The target was the transcriptional regulator MraZ from a Bacillota bacterium.

Target sequence: MFIGSYTHAIDDKQRLKLPSTFRQKISADTVVLAKGDGEARHITLYPWETWQEYVAPIRKKALHDYKYRQYMRVKFSSAAEVKIDSQGRVLLPKSLLDFSGINKDVEIIGVGDYVELWAPECFGKEVEEVEELSGQFLDYMARRESD

Starting minibinder sequence: DKREKLIEAAADFFEYVFKDKIDDDDLDKLVSALKKALRKYADLDEDDFIDATLDLFRRVALNADGDLFGFFLSNKSEFRKLFRVFYRDIKKLQ

Predicted structure:
């Protein structure tokens, strides 16, 4: 669905032009921008339909489970509905830019059903952490065999 | 079978990383999903494997309870990194 990576820059008005291949895969003129889950500091961009499919089953669980209701409150308070303009650009709210550390350049990553937006330095840290975990797993396997 | 031995080692490492962070029953659900994903999705390319495995984890956690679902969301980035490590090691056997 969304595959590959691109680097684009936001303009003076904090707008990001979506890669044309990604824009073509979004049927609605509205997307949802939200903080990425976990400790990673990226923005997640959901096509409108994908966001609706994402929240629907959580909303059903929230009828009877307080923790799902808490998740919905936090997630909706941090999310922004934005329109894609006629030139394929989306406005990135200042709060999400501050959260993500995006200043100018944006790494735009396809992640199947949605898109991730990263500050370049934060994306580089992710790669380093994968290499560290690889070493830890190798060490674990070596000790496991020794024992 | 080297592939199965590696899948079991990956599952054990995953359990080692997350033991004491959630209860054992919830951890067992994720470990079972990881093994299933490594057996079923390893023929996909790397990014498709990771997306399918995250989706499987999400469905397992969502259908369990709010504690496991919250745990999945809080650790999604760490899961993605681990899935990449495990996938790459399995691919080296081919």
């Amino acid at each position: 669905m969304f595959i590959g990576s691109y680097t684009h820059a936001i303009d003076d008005k904090q707008r990001l032009k979506l890669p044309s291949t990604f824009r073509q895969k979004i049927s609605a003129d509205t997307v949802v921008l939200a903080k990425g889950d976990g400790e990673a500091r990226h923005i997640t961009l959901y096509p409108w339909e994908t966001w609706q499919e994402y929240v629907a089953p959580i909303r059903k669980k929230a009828l009877h489970d307080y923790k799902y209701r808490q998740y919905m409150r936090v997630k909706f308070s941090s999310a922004a509905e934005v329109k894609i303009d006629s030139q394929g650009r989306v406005l990135l709210p200042k709060s999400l830019l501050d959260f993500s550390g995006i200043n100018k350049d944006v790494e735009i990553i396809g992640v199947g059903d949605y898109v991730e937006l990263w500050a370049p330095e934060c994306f580089g840290k992710e790669v380093e952490e994968v290499e560290e975990l690889s070493g830890q797993f190798l060490d674990y396997m070596a000790r496991r065999e020794s024992d | 079978d080297k592939r199965e031995k590696l899948i079991e080692a990956a599952a054990d490492f995953f359990e080692y990383v997350f033991k004491d962070k959630i209860d054992d029953d919830d951890l067992d659900k994720l470990v079972s999903a990881l093994k299933k994903a490594l057996r079923k999705y390893a023929d996909l390319d790397e990014d498709d494997f990771i997306d399918a495995t995250l989706d499987l984890f999400r469905r397992v956690a969502l259908n369990a309870d709010g504690d496991l679902f919250g745990f999945f969301l809080s650790n999604k980035s760490e899961f993605r990194k681990l899935f990449r490590v495990f996938y790459r090691d399995i691919k080296k056997l081919q």

Every structure and binding outcome here was computed rather than measured.

## Mutant 1: Ala9 and Lys81

Alanine 9 to aspartate with lysine 81 to arginine — predicted call: no difference. Binder Asp9 lay against target Phe137 and Met141, as the alanine had. Arg81 kept the salt bridge to target Glu129 and added one to Glu126, but left Leu133, perhaps an even trade. The starting design remained the baseline.

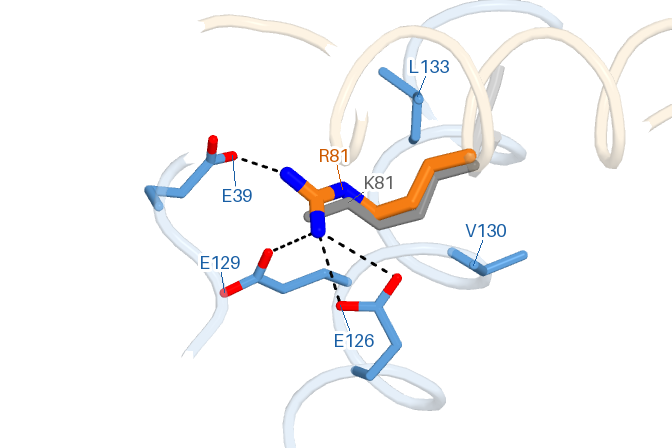
Lysine 81 to arginine, with the old side chain gray, the new one orange, and target residues including Glu126, Glu129 and Leu133 blue. Here and below, any dashes link polar atoms that lie close in one sampled model; the text counts only contacts that most of the models share.

## Mutant 2: Leu62 and Lys81

Given leucine 62 to arginine and lysine 81 to arginine, predicted binding dropped sharply. Binder Leu62 had nestled among target Pro57, Ile58, Lys61 and Tyr68; the mutant could not be placed reliably. Since Arg81 had been tolerated before, suspicion fell on the charge introduced into this largely nonpolar patch.

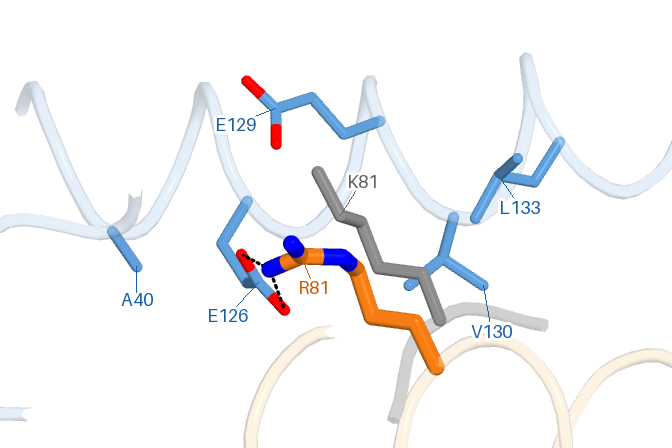
Lysine 81 to arginine, near target Glu126, Glu129, Val130 and Leu133.

## Mutant 3: Leu62

In the leucine 62 to lysine mutant, the binder's predicted hold was far weaker. Again no trustworthy complex emerged, and this time a single edit was responsible. Lysine probably lost the leucine's hydrophobic fit while bringing a positive charge near target Lys61.

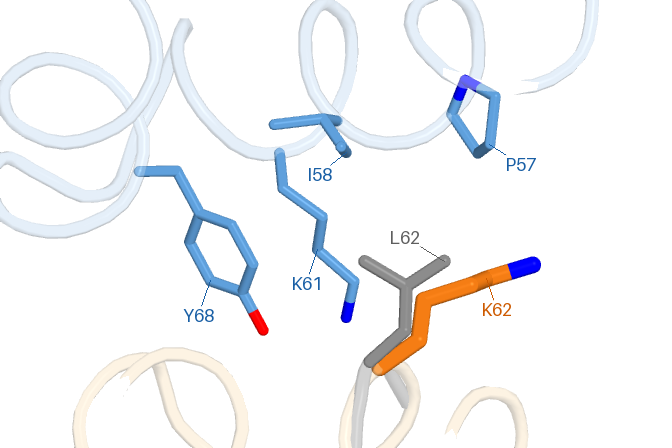
Leucine 62 to lysine, overlaid on the earlier design's pose beside target Pro57, Ile58, Lys61 and Tyr68.

## Mutant 4: Tyr16 and Leu62

The sequence containing tyrosine 16 to isoleucine and leucine 62 to aspartate was predicted to bind more loosely. Binder Ile16 still met target Tyr140, but Asp62 gave up the leucine's contacts and only grazed target Lys61. Binder Arg58 also parted from target Tyr54. Lost packing around position 62 seemed the likelier cause.

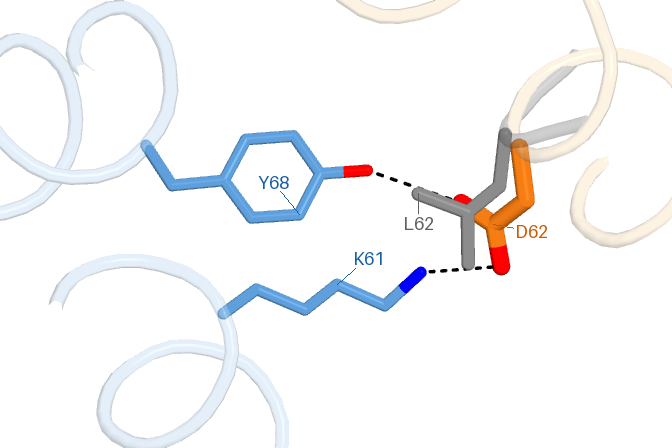
Leucine 62 to aspartate beside target Lys61 and Tyr68, with the old binder superposed on the new pose.

## Mutant 5: Phe13 and Ser74

Phenylalanine 13 to isoleucine with serine 74 to alanine — predicted call: far worse. The mutant had no dependable binding mode. Binder Phe13 had rested against target Gln136, Phe137 and Tyr140, whereas Ser74 had merely brushed target Gly38 and Glu39, so losing the ring plausibly mattered more.

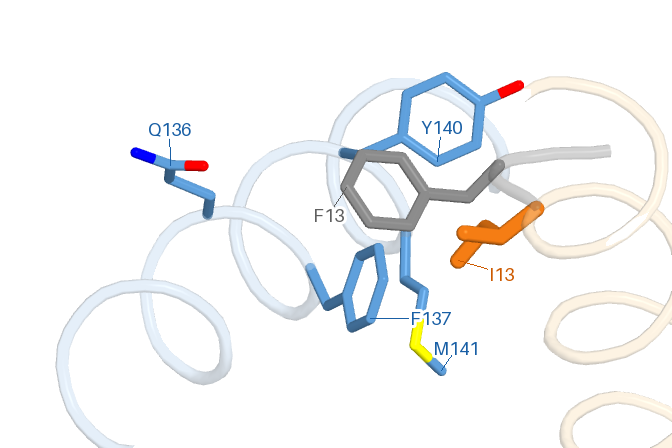
Phenylalanine 13 to isoleucine, with target Gln136, Phe137, Tyr140 and Met141.

## Mutant 6: Lys81

With lysine 81 to tyrosine, modelled binding fell steeply. The lysine had lain along target Glu126, Glu129, Val130 and Leu133, pairing its charge with Glu129. The mutant yielded no reliable placement; a rigid, neutral ring presumably suited this acidic stretch less than a flexible cation did.

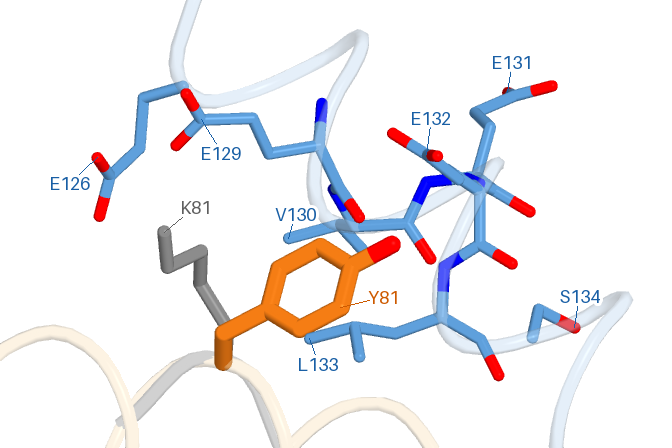
Lysine 81 to tyrosine, overlaid on the earlier design's pose near target Glu126, Glu129, Val130 and Leu133.

## Mutant 7: Tyr16

In the tyrosine 16 to arginine mutant, the predicted hold was essentially unchanged. Arginine leaned on target Tyr140 as the tyrosine had, suggesting that this contact did not require an aromatic partner.

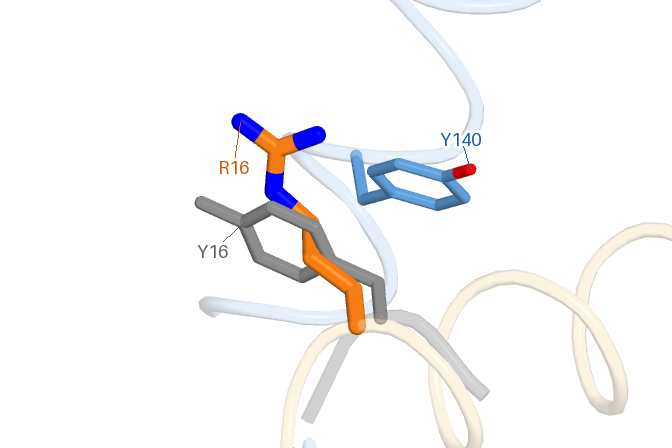
Tyrosine 16 to arginine, beside target Tyr140.

## Mutant 8: Leu6 and Asp26

The sequence containing leucine 6 to phenylalanine and aspartate 26 to phenylalanine was predicted to bind about as tightly as the baseline. Binder Phe6 reached the same target residues as the leucine, Phe137 and Met141. Position 26, on the second helix, made no consistent target contact either way.

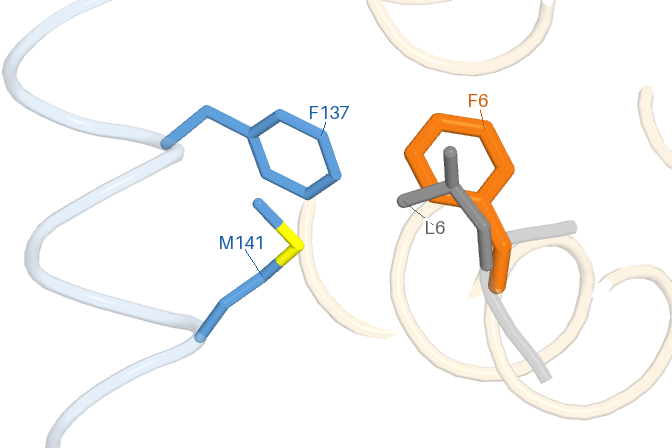
Leucine 6 to phenylalanine, with target Phe137 and Met141.

## Mutant 9: Asp51

Aspartate 51 to phenylalanine — predicted call: better. On the binder's third helix, a hydrogen bond to the backbone of target Gly112 gave way to packing across Val111, Gly112 and Asp113. Either the added surface or the removal of a negative charge near target Asp113 could have helped. This mutant became the baseline.

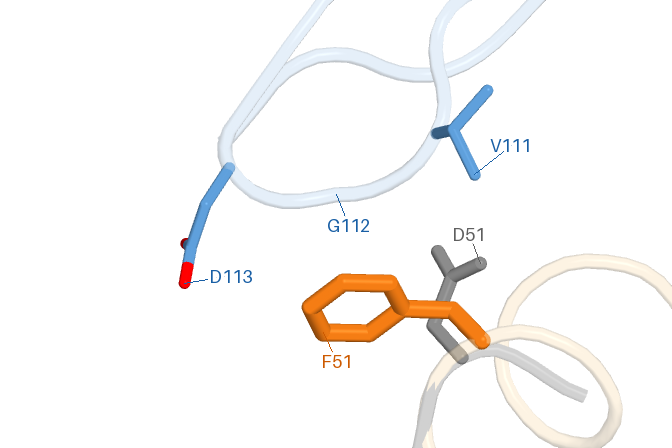
Aspartate 51 to phenylalanine, with target Val111, Gly112 and Asp113.

## Mutant 10: Phe13

Given phenylalanine 13 to methionine, computed binding dropped heavily. Methionine still touched target Gln136 and Phe137 but missed Tyr140, which also lost contact with binder Tyr16. Hydrophobicity alone seemed insufficient; the broad, flat ring was probably needed to span all three target residues.

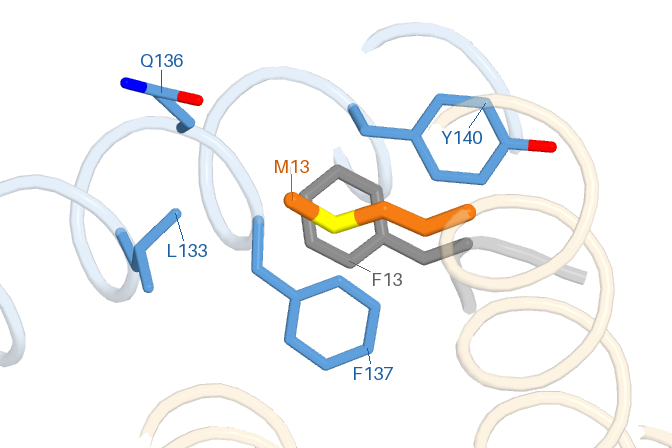
Phenylalanine 13 to methionine, with target Leu133, Gln136, Phe137 and Tyr140.

## Mutant 11: Asp89

In the aspartate 89 to glutamate mutant, the modelled hold stayed much the same. The longer acid, on the binder's fourth helix, remained against target Phe137 but lost the hydrogen bond to Ser134. Renewed packing of binder Leu6 and Ala9 on target Phe137 may have compensated.

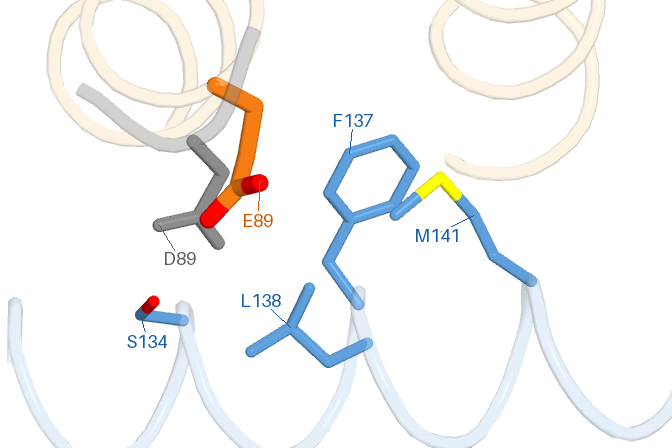
Aspartate 89 to glutamate, with target Ser134, Phe137, Leu138 and Met141.

## Mutant 12: Leu6 and Leu62

The sequence containing leucine 6 to tyrosine and leucine 62 to valine was predicted to bind far more loosely. Binder Tyr6 gained contact with target Phe137, but Val62 lost target Pro57 and Ile58 and scarcely reached Tyr68, forfeiting the backbone hydrogen bond. Valine was probably too short, although a cost from the tyrosine could not be excluded.

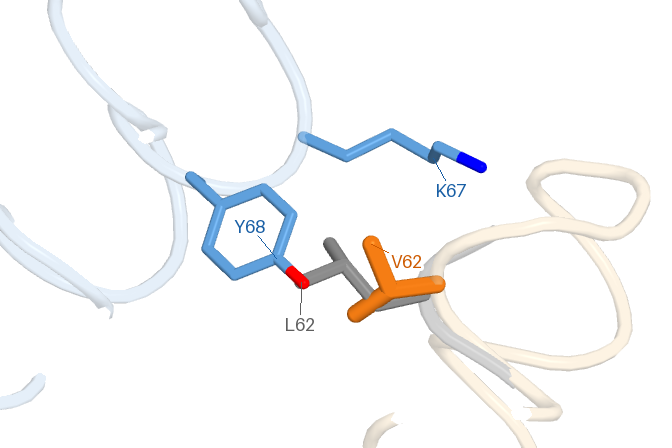
Leucine 62 to valine near target Lys67 and Tyr68, with the old binder superposed on the new pose.

## Mutant 13: Glu78

Glutamate 78 to aspartate — predicted call: no difference. Binder Glu78 had only skimmed target Leu133, and the shorter acid made no lasting contact, so there was apparently little to lose.

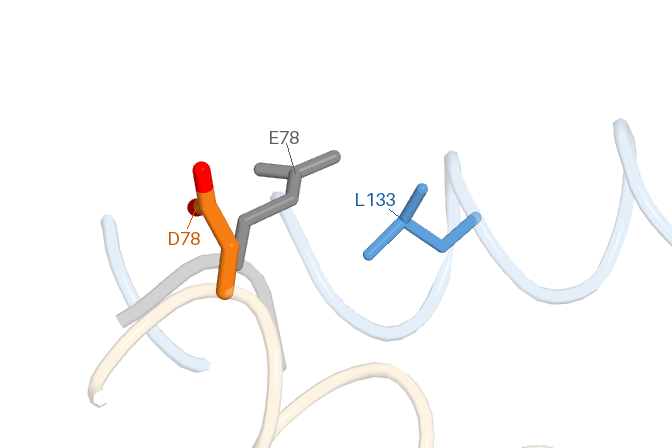
Glutamate 78 to aspartate, near target Leu133.

## Mutant 14: Phe51

With phenylalanine 51 to glutamine, predicted binding stayed level. Glutamine only brushed target Val111, Gly112 and Asp113, where the ring had packed. The earlier gain here may therefore have owed more to removing the aspartate than to adding a ring. The baseline kept Phe51.

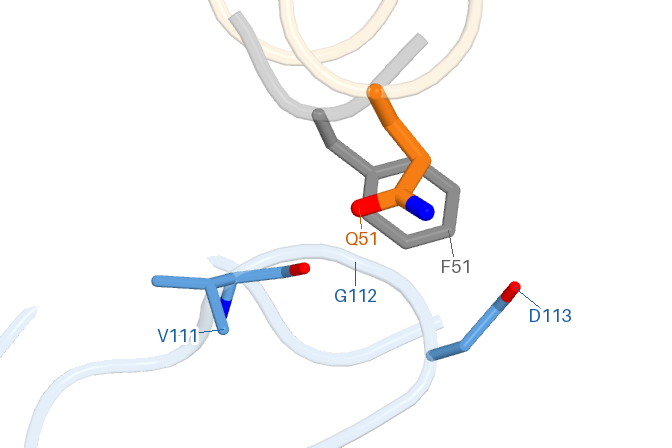
Phenylalanine 51 to glutamine, with target Val111, Gly112 and Asp113.

## Mutant 15: Asp55

In the aspartate 55 to lysine mutant, the predicted hold was stronger. Binder Asp55, one helical turn from Phe51, had made no stable contact, whereas lysine formed a salt bridge with target Asp113. Binder Ser77 also gained a hydrogen bond to target Glu126. Reversing the charge near an acidic target residue was the likely benefit, and Lys55 joined the baseline.

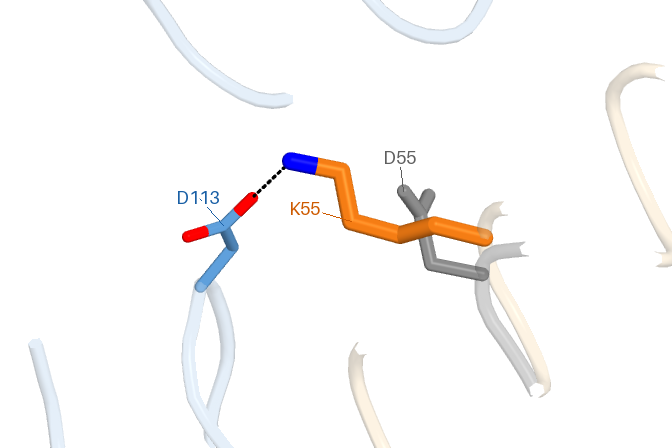
Aspartate 55 to lysine, beside target Asp113.

## Mutant 16: Leu62 and Arg84

The sequence containing leucine 62 to isoleucine and arginine 84 to isoleucine had about the same predicted affinity as the baseline. Binder Ile62 packed against target Pro57 and Lys61 rather than Pro57, Ile58 and Tyr68, but preserved the backbone hydrogen bond to Tyr68. A nonpolar residue of leucine's size apparently sufficed. Binder Ile84 touched target Val130, as the arginine had. Neither edit was kept.

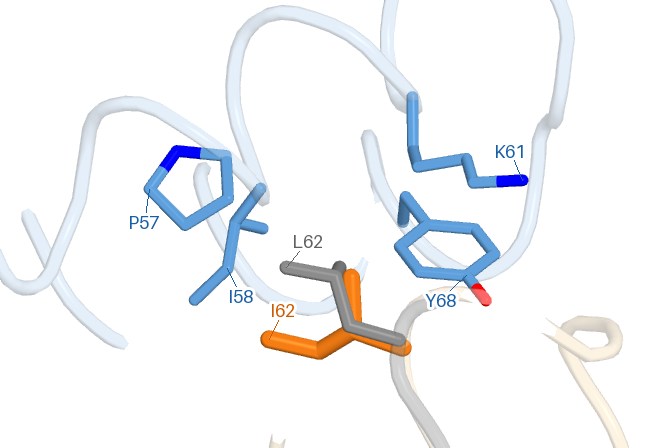
Leucine 62 to isoleucine, with target Pro57, Ile58, Lys61 and Tyr68.

## Mutant 17: Leu56 and Gly70

Leucine 56 to serine with glycine 70 to leucine — predicted call: better. Neither original residue had engaged the target consistently, nor did Ser56. Leu70, on the fourth helix, settled against target Lys67, Tyr68 and Tyr71, with a backbone hydrogen bond to Tyr68, while binder Phe69 gained target Pro57 and Lys61. In exchange, binder Lys55 lost its bridge to target Asp113, and binder Arg58 left target Tyr54. The new packing probably outweighed those losses, though neither edit was tested alone. Both entered the baseline.

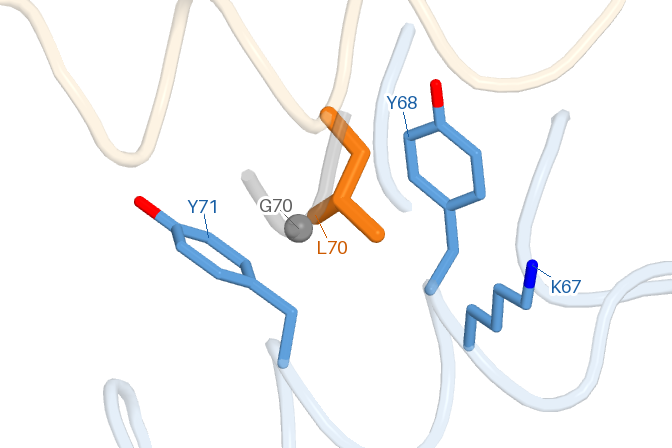
Glycine 70 to leucine, with target Lys67, Tyr68 and Tyr71.

## Mutant 18: Phe13 and Asp48

Given phenylalanine 13 to leucine and aspartate 48 to glutamate, predicted binding fell far below the baseline. Binder Glu48 made fuller contact with target Met1, but Leu13 retained only target Phe137, and binder Tyr16 again lost target Tyr140. The resemblance to the methionine mutant pointed to the missing ring.

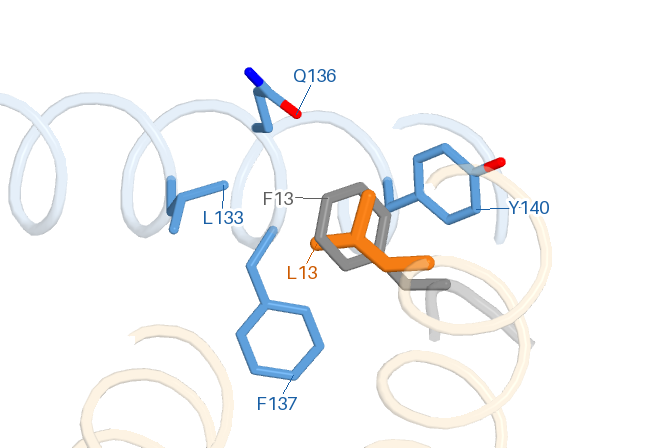
Phenylalanine 13 to leucine, with target Leu133, Gln136, Phe137 and Tyr140.

## The final design

Mutant 17 was the best overall, with far better predicted binding than the start and a confidently modelled interface. It carried aspartate 51 to phenylalanine, aspartate 55 to lysine, leucine 56 to serine and glycine 70 to leucine.

Final sequence: DKREKLIEAAADFFEYVFKDKIDDDDLDKLVSALKKALRKYADLDEDDFIFATLKSFRRVALNADGDLFLFFLSNKSEFRKLFRVFYRDIKKLQ

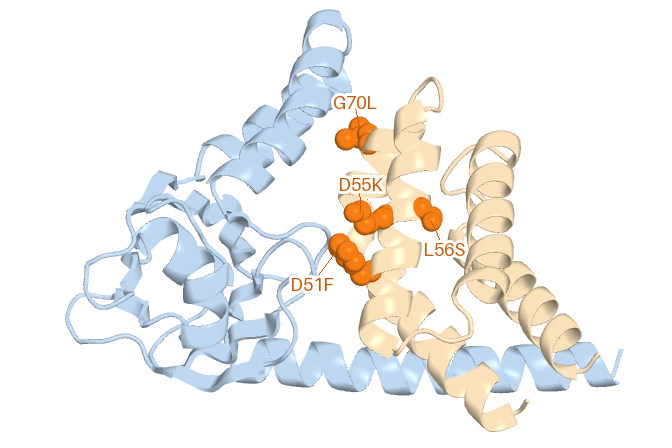
The whole final complex, with the target pale blue, the binder pale orange and side chains that differ from the start as orange spheres.

## What MraZ wanted from a binder

Along the target's helical stretch from Glu126 to Arg144, the predictions favored phenylalanine at binder position 13, spanning target Gln136, Phe137 and Tyr140, and a long cation at binder position 81, facing target Glu126 and Glu129. Binder Leu82, Val85 and Phe86 supplied nonpolar packing there, but were never varied.

Around target Tyr68 and Tyr71, they favored hydrophobic side chains, including binder Leu70, which arrived with Ser56. Binder position 62 did best with leucine or isoleucine, although it was no longer among the main contacts in the final model. Near target Asp113, they favored a neutral residue at binder position 51 and lysine at 55, even though that salt bridge did not persist.

The changes to avoid, by these predictions, were aliphatic replacements or methionine at binder position 13, tyrosine at 81, a charged or shorter residue at 62, and aspartate at 51 or 55. Binder positions 16, 78 and 89 each tolerated a single edit with no clear predicted gain.